A binder to this site on PurS, a subunit of phosphoribosylformylglycinamidine synthase from the Terrabacteria group, faced a mixed chemical problem. Along one helix and the loops near it, nonpolar side chains lay among polar and charged ones, and burying the former risked stripping water from the latter. All structures and binding effects described here came from computation rather than experiment.

Target sequence: MNANVTVYVSLKEGVLDPQGSAVEKSLHQLGYESVADVRVGKTMTLTMSGDSKEAIAKQVEAMCDQLLANPVIEDFTYEIEEVLSV

Starting binder, a 93-residue minibinder: DNAIIEALESAIERFEEYDKTRDKKYLKEGLRSIIEAAEYLTDAYAYFSGKDLKEVTEMIEDMLDELKKDVPKAIKLLIKVKDRMIELIKENQ

Predicted starting complex, target first:
């Protein structure tokens, strides 16, 4: 089967987020003083094929563990959308 | 690495132009460059200690807080951020 996969990578709770901090402070500079707790993450979209949705999920998890996320400081979630051939 | 230093140098140049002209387009451009530099810091967890990343992040925060009060002083603080990053990159080569 063919699938569109969206992977969401974010920093773990409590991990320092230098980009999030810079965004928050910059927004304060521009007059948005009520903004707090900015956290920045990554979204990756990819297309892939596999024998089943479960097989694709295992591959996505392995890709995240090996490359797409740093398991020490980041969490990931993902969504798999089956692409139906007509 | 080079990308962090380049982003910090771009921000310094933009804030210097903001100080001279008071045109907010330069303020916004400088802030975007700071956010870009901070993105590289987030990516740098594999290379730097948590203590060093925290130090630099706090220096950037202090610079941004000062930017509202005293632009020339904020630029001096940003130059110190750049100099500190150069030292850290050198130490971790």
């Amino acid at each position: 089967m063919n699938a569109n996969v969206t992977v969401y990578v974010s920093l773990k709770e409590g991990v320092l987020d230098p980009q999030g901090s810079a965004v928050e402070k910059s927004l304060h500079q521009l007059g948005y003083e009520s903004v707090a707790d900015v956290r920045v993450g990554k979204t990756m979209t990819l297309t892939m094929s596999g024998d089943s949705k479960e097989a694709i999920a295992k591959q996505v998890e392995a890709m995240c563990d090996q490359l797409l996320a740093n398991p020490v400081i980041e969490d990931f979630t993902y969504e798999i959308e089956e692409v139906l051939s007509v | 690495d080079n990308a962090i230093i380049e982003a910090l140098e771009s921000a310094i140049e933009r804030f210097e132009e903001y100080d001279k002209t008071r045109d907010k387009k330069y303020l916004k451009e400088g802030l975007r460059s700071i956010i870009e530099a901070a993105e590289y810091l987030t990516d740098a967890y594999a290379y730097f200690s948590g203590k060093d990343l925290k130090e630099v992040t706090e220096m950037i925060e202090d610079m941004l807080d000062e930017l509202k009060k005293d632009v020339p002083k904020a630029i001096k603080l940003l130059i110190k951020v750049k100099d500190r990053m150069i030292e850290l990159i050198k130490e971790n080569q």

The binder met the target through helices 2 and 3. Each trial was made on the current lead, the best design up to that point, and its edits were carried forward only if it improved on that lead.

## Trial 1: L41E, E61I

The binder bearing L41E and E61I was predicted to underperform the current lead, then the starting design. Binder Leu41 had rested against target Pro18, while Glu61 in helix 3 had hydrogen-bonded to target Ser21 and touched Lys25. The variant could not be placed reliably. Putting a charge beside a nonpolar ring and removing a hydrogen-bond partner were both plausible costs.

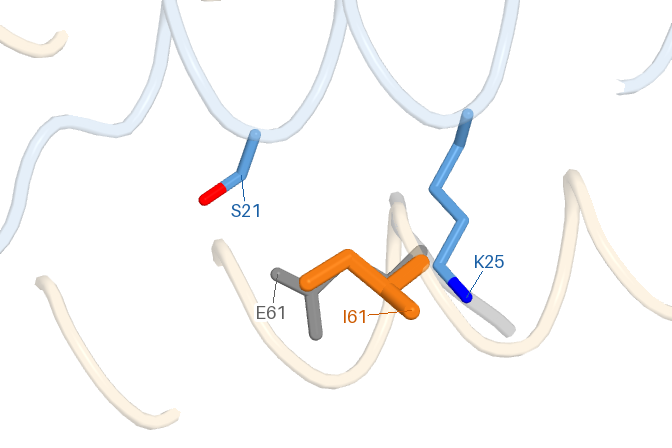
E61I with target Ser21 and Lys25, showing the old side chain in gray, the new one in orange and target residues in blue. Throughout, dashed lines are the polar contacts of just the one model drawn; the discussion ignores those that don't recur across predictions.

## Trial 2: K28M, L41Y

Modelled engagement of the target by the K28M, L41Y variant waned, and its binding mode was uncertain. Binder Lys28 had only grazed target Leu30. Tyrosine at binder position 41 may have been too bulky or polar for the place leucine occupied beside target Pro18.

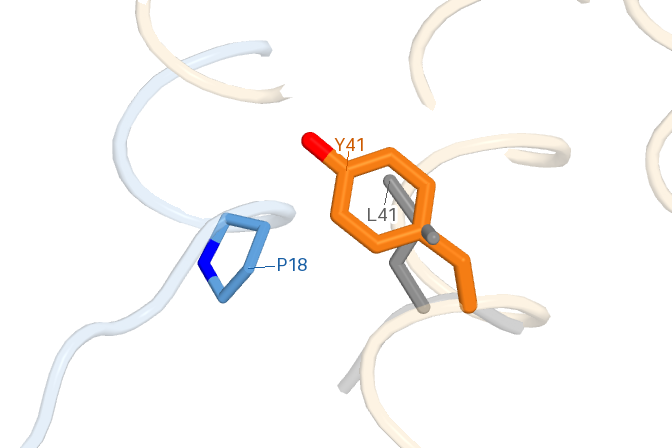
L41Y with target Pro18.

## Trial 3: E58D, D62E

Our model estimated that E58D and D62E left binding about the same. Neither helix 3 position made lasting contact with the target before or after, and both kept their negative charge. The edits were not retained.

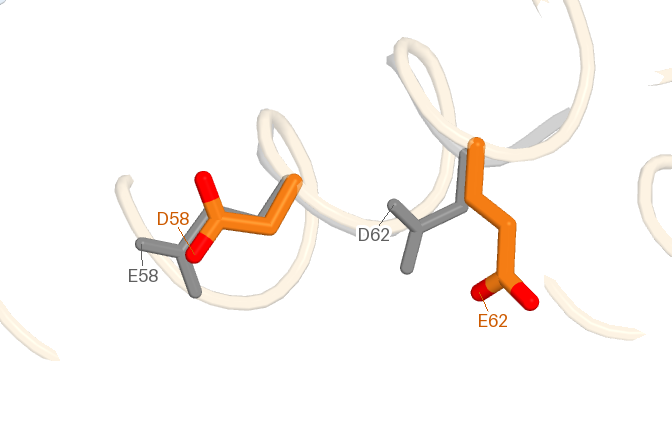
E58D and D62E, with no target residue near enough to be drawn.

## Trial 4: L27F, L41D

L27F and L41D, when placed in the current lead, seemed unfavorable to predicted binding. Binder Leu27 had lain against target Gln29, and no dependable complex emerged after the change. Aspartate, like glutamate, offered a charge where target Pro18 had met a hydrocarbon. Every replacement of binder Leu41 had come with a loss, although always alongside another edit.

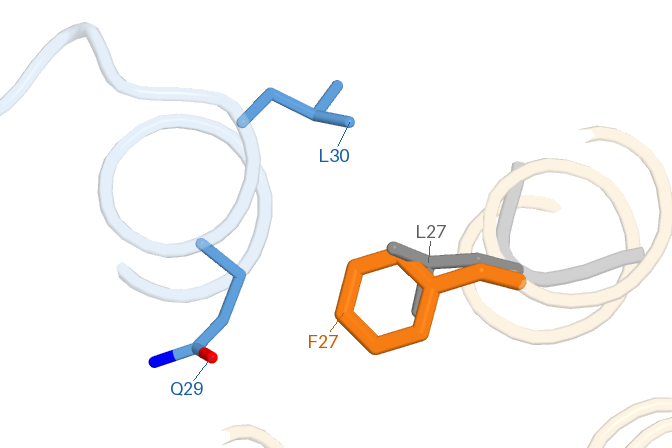
L27F with target Gln29 and Leu30.

## Trial 5: L27A, K28Y, A38V, L53I

Checked in silico, L27A, K28Y, A38V and L53I looked like a large downgrade, with no trustworthy placement of the binder. Binder Ala38 had sat against target Pro18 and Gln19, where a branched valine may not have fitted. Shortening binder Leu27 could also have cost its contact with target Gln29. Binder Lys28 and Leu53 had been marginal to the interface.

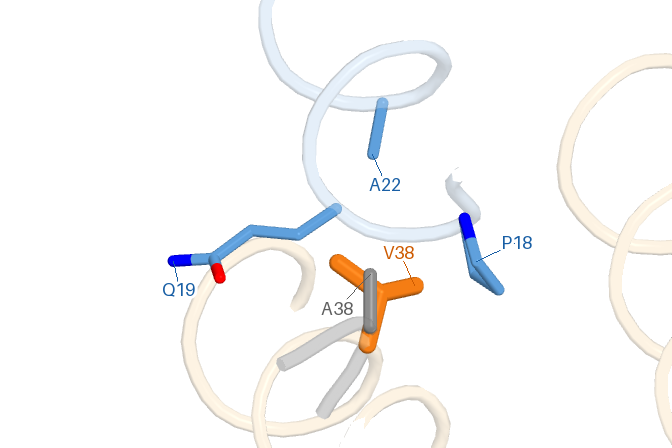
A38V with target Pro18, Gln19 and Ala22.

## Trial 6: L64D, K68Q

The binder bearing L64D and K68Q fell short of the current lead in the prediction, and its position on the target was unresolved. Binder Leu64 had leaned on target Lys25, whose long hydrocarbon stem can suit a nonpolar neighbor. Binder Lys68 had contacted target Gln29 and formed a salt bridge with Glu33, which neutral glutamine could not reproduce.

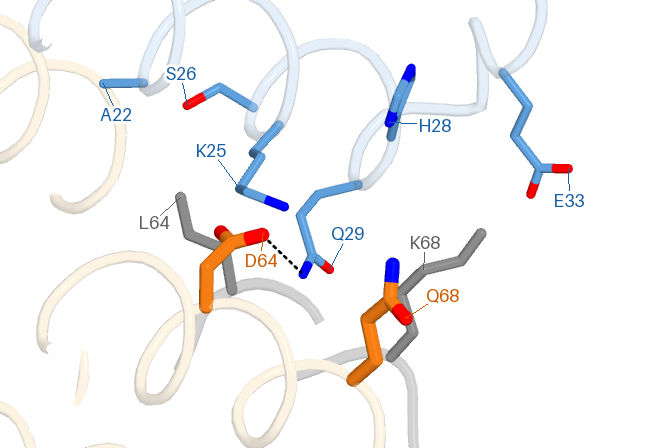
L64D and K68Q with target Ala22, Lys25, Ser26, His28, Gln29 and Glu33.

## Trial 7: E39G, K68R

Predicted engagement by the E39G, K68R variant intensified, and it became the current lead. Binder Arg68 preserved the lysine's interactions with target Gln29 and Glu33. Glycine at binder position 39 gave up most of the glutamate's contact with target Gln19, but the backbone of binder Ile35, one turn away, gained a hydrogen bond to that residue. Removing the side chain may have let the glutamine reach the helix.

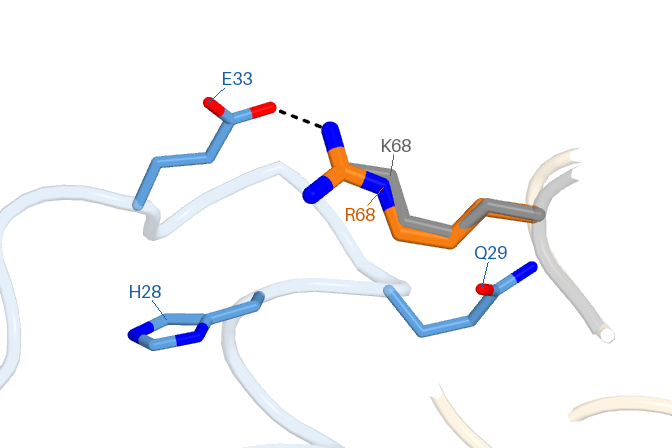
K68R with target His28, Gln29 and Glu33.

## Trial 8: K28V, T42Y

Our model estimated that K28V and T42Y greatly diminished binding, and it found no convincing complex. Binder Thr42 had hydrogen-bonded to the backbone of target Gln19 and touched Leu11. Tyrosine carries its hydroxyl much farther out and probably could not make the same bond. Binder Lys28 had little contact to lose.

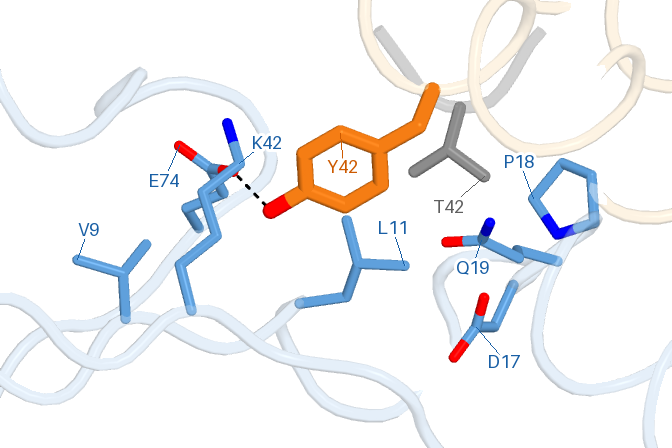
T42Y with target Val9, Leu11, Asp17, Pro18, Gln19, Lys42 and Glu74.

## Trial 9: G50Y, L88I

G50Y and L88I appeared favorable to predicted binding, and both entered the current lead. Binder Gly50 had made no lasting contact, whereas Tyr50 settled against target Leu16, as did binder Lys54. Position 88, in helix 4, stayed off the interface. Added cover for the target's loop leucine was the likelier source of the gain.

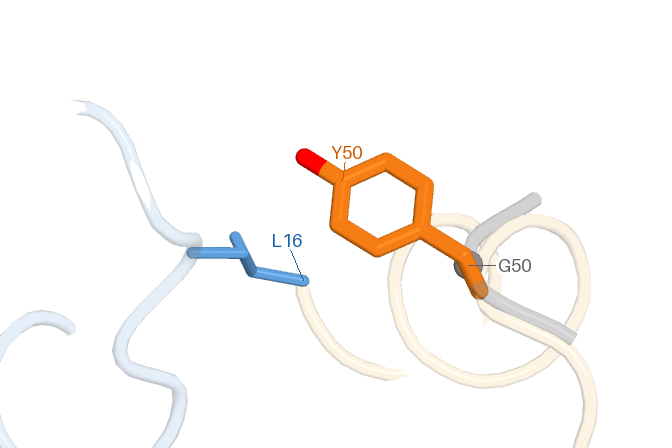
G50Y with target Leu16.

## Trial 10: A38M, T42Y

In silico, A38M with T42Y looked like a severe downgrade, and no reliable binding mode was found. Both edits enlarged small helix 2 residues that had fitted against target Pro18 and Gln19. As both designs carrying T42Y had fared badly, the effect of A38M remained unclear.

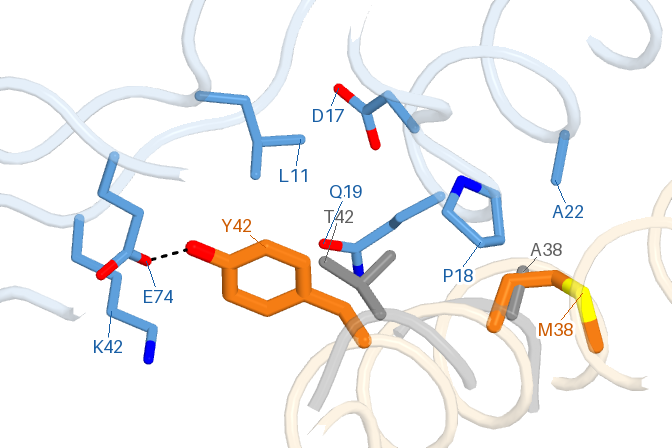
T42Y and A38M with target Leu11, Asp17, Pro18, Gln19, Ala22, Lys42 and Glu74.

## Trial 11: L53Y, E61R, L64F, D65N

The binder bearing L53Y, E61R, L64F and D65N was predicted to trail the current lead by a wide margin. Binder Tyr53 gained a hydrogen bond to the target Leu16 backbone and contact with Pro18, while Phe64 reached target Ala22 as well as Lys25. However, binder Arg61 and Asn65 disengaged, giving up the bond to target Ser21 and the salt bridge to Lys25. Binder Thr42 and Tyr45 lost their bonds to the target backbone, and binder Tyr50 left target Leu16. The new contacts apparently could not offset these losses.

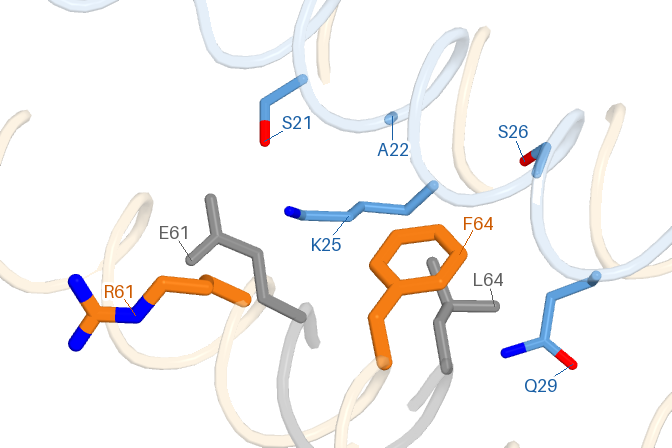
L64F and E61R with target Ser21, Ala22, Lys25, Ser26 and Gln29.

## Trial 12: A3P, E6S, Y40H, L67I

Computed engagement by the A3P, E6S, Y40H, L67I variant strengthened, and all four edits joined the current lead. Only binder position 67 touched the target, meeting Gln29 both before and after. Binder Leu64 gained contact with target Ala22, but binder Lys54 left target Leu16 and binder Arg68 lost its salt bridge to target Glu33. These contacts did not clearly explain the improvement.

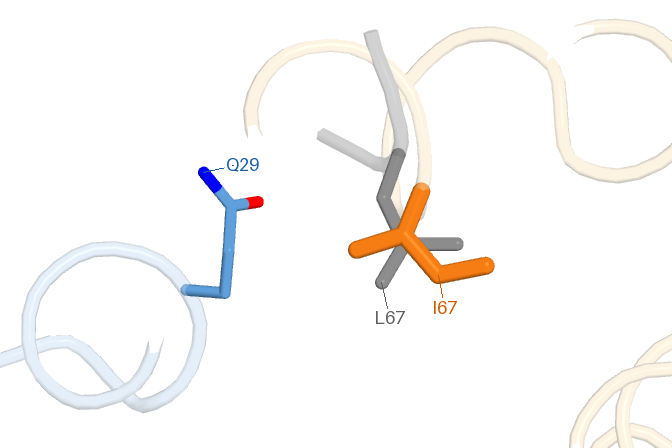
L67I with target Gln29.

## Trial 13: K28L, I35L, Y50M

Our model estimated that K28L, I35L and Y50M sharply reduced binding. Binder Leu28 made firmer contact with target Leu30 than lysine had. Binder Leu35 kept the backbone hydrogen bond to target Gln19 and still met Ala22 and Val23, but no longer nestled against the glutamine. Binder Met50 only brushed target Leu16, from which binder Tyr45 also drew back. Thinner cover of Leu16 and Gln19 may have outweighed the gain at Leu30.

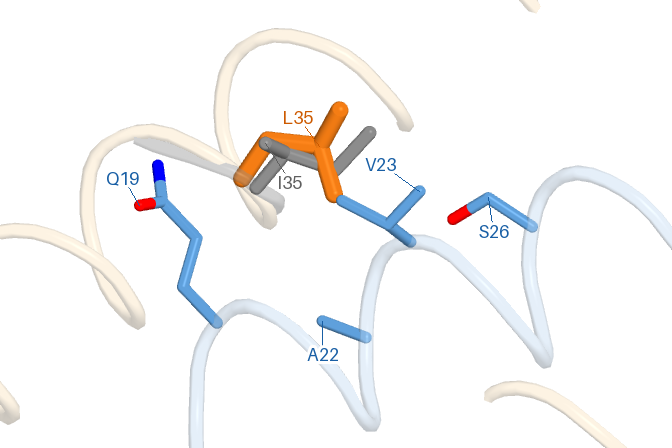
I35L with target Gln19, Ala22, Val23 and Ser26.

## Trial 14: L31V, I34E

L31V and I34E seemed highly unfavorable to predicted binding, leaving the binder without a well-defined position. Binder Leu31 had spanned target Ser26 and Leu30, perhaps beyond the reach of valine. Binder Ile34 had only skimmed target Ala22, but a charge there could have disturbed the nonpolar surroundings or the binder's own fold.

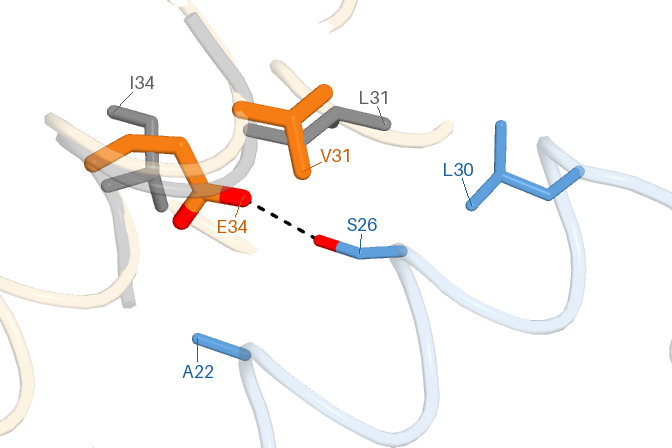
L31V and I34E with target Ala22, Ser26 and Leu30.

## Trial 15: I35V, Y45D, L64I

Checked computationally, I35V, Y45D and L64I looked like a major downgrade. Binder Val35 and Ile64 kept their predecessors' contacts along the target helix. Binder Tyr45, however, had covered target Val15, Leu16 and Ile73 and hydrogen-bonded to the Leu16 backbone, whereas aspartate managed only a faint contact with Ile73. Losing the aromatic residue from this nonpolar patch was the most likely cause.

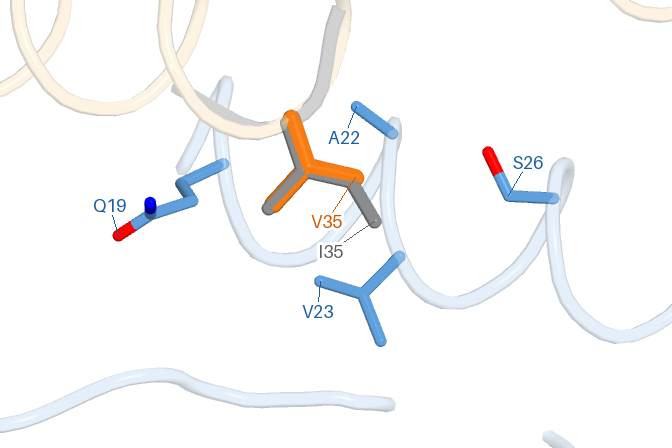
I35V with target Gln19, Ala22, Val23 and Ser26.

## Trial 16: G39E, R68D

The binder bearing G39E and R68D was predicted to perform far below the current lead. The restored binder Glu39 again contacted target Gln19, and binder Ile35 lost both its hydrogen bond and its close contact with that residue, supporting the interpretation of trial 7. Binder Asp68 lost the arginine's bond to the target Gln29 backbone and brought a negative charge to the region of target Glu33. Either edit could have contributed.

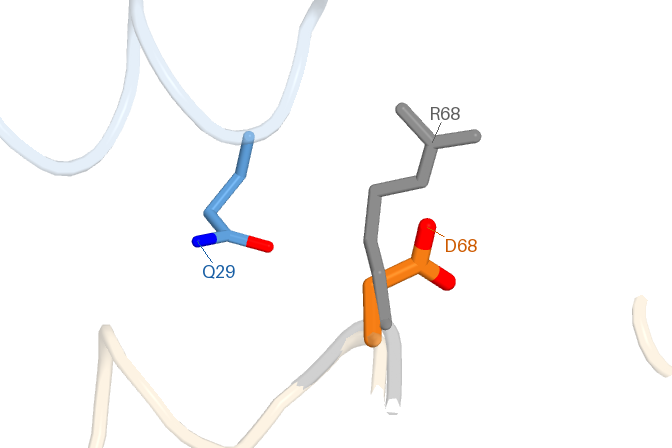
R68D with target Gln29.

## Trial 17: K28F, L31E, L53M, L64A

Modelled engagement by the K28F, L31E, L53M, L64A variant fell steeply, and no credible complex was obtained. Binder Glu31 put a charge where leucine had met target Leu30, and binder Ala64 removed most of a side chain that had lain across target Ala22 and Lys25. These changes probably mattered more than those at binder positions 28 and 53, where contact had been slight.

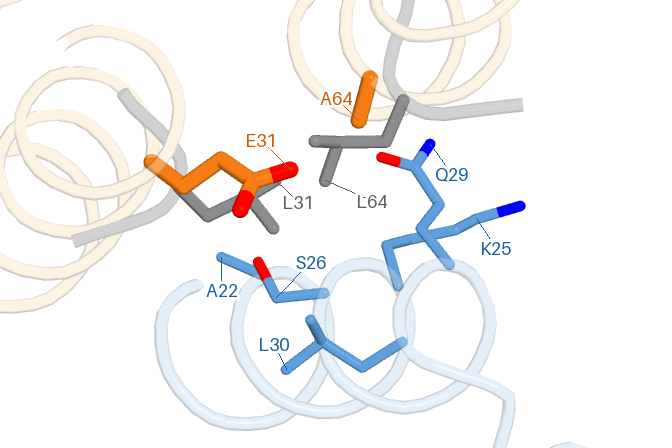
L64A and L31E with target Ala22, Lys25, Ser26, Gln29 and Leu30.

## Trial 18: L27I, L53Q, K54R, E61Q

Our model estimated that L27I, L53Q, K54R and E61Q weakened binding substantially. Binder Gln61 still hydrogen-bonded to target Ser21, but fitted it less closely and offered no negative charge to Lys25. Binder positions 53 and 54 stayed marginal to target Leu16, and position 27 lost its faint contact with target Leu30. Elsewhere, binder Ile67 left target Gln29 and binder Thr42 gained target Pro18. The lost charge may have mattered, but these modest shifts did not fully explain so large a drop.

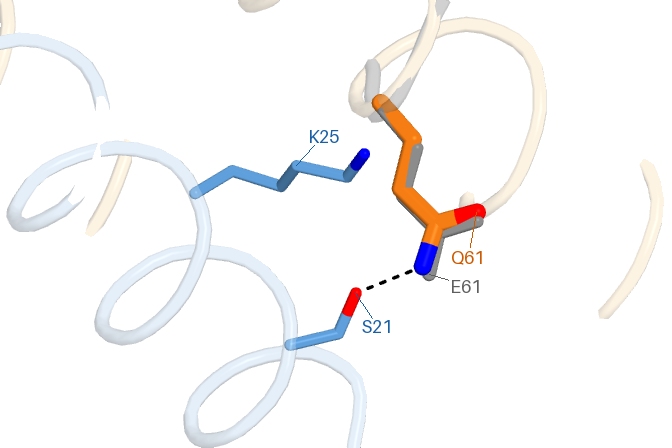
E61Q with target Ser21 and Lys25.

## Trial 19: K24E, L53I, K82R

K24E, L53I and K82R appeared favorable to predicted binding and were retained. Binder positions 24 and 82 stayed off the interface, while Ile53 lightly touched target Pro18 in addition to Leu16. Binder Tyr50 gained a hydrogen bond to the target Leu16 backbone, binder Lys54 returned to that leucine and binder Thr42 met target Pro18, although binder Tyr45 lost contact with the leucine's side chain. L53I may have subtly resettled this region, which would suggest that other edits caused the loss in trial 5.

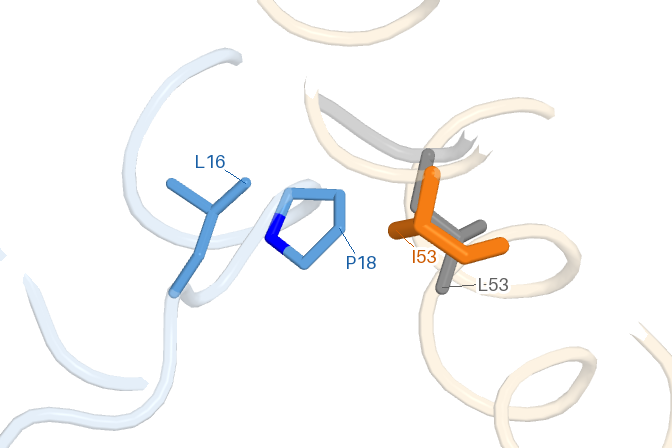
L53I with target Leu16 and Pro18.

## The final design

The design from trial 19 was the best overall, with far stronger predicted binding than the start and a confidently modelled interface. It carried A3P, E6S, K24E, E39G, Y40H, G50Y, L53I, L67I, K68R, K82R and L88I.

Final sequence: DNPIISALESAIERFEEYDKTRDEKYLKEGLRSIIEAAGHLTDAYAYFSYKDIKEVTEMIEDMLDEIRKDVPKAIKLLIKVRDRMIEIIKENQ

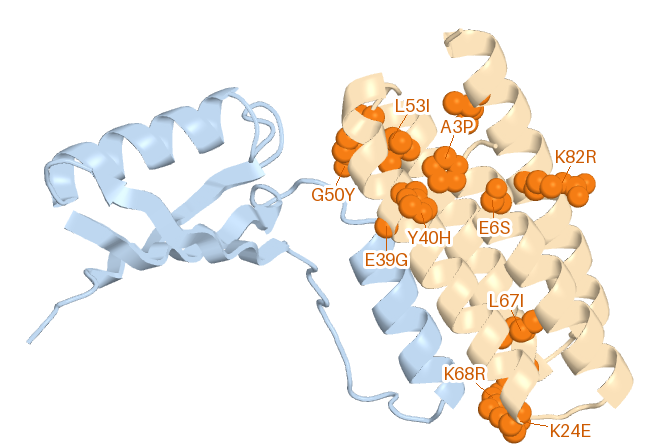
The final complex, with the target in pale blue, the binder in pale orange and side chains that differ from the start as orange spheres.

## What the target wants

Because edits always came in groups, preferences at single positions remained inferences. On binder helix 2, the predictions favored aliphatic side chains: Leu31 against target Ser26 and Leu30, Ile35 against Gln19, Ala22 and Val23, and Leu41 against Pro18. Around target Pro18 and Gln19 they favored small binder residues, namely Ala38, Gly39 and a hydrogen-bonding Thr42. The target's Val15, Leu16 and Ile73 were best served by binder Tyr45 and Tyr50, which combined nonpolar cover with hydrogen bonds to the Leu16 backbone.

On helix 3, the predictions favored acidic binder Glu61 and Asp65 facing target Ser21 and Lys25, Leu64 across target Ala22 and Lys25, and Ile67 and a long, basic Arg68 at target Gln29. They argued against charges at binder positions 31, 41, 45 and 64, bulk at 38 and 42, an acid at 68, and removal of the acids facing target Lys25.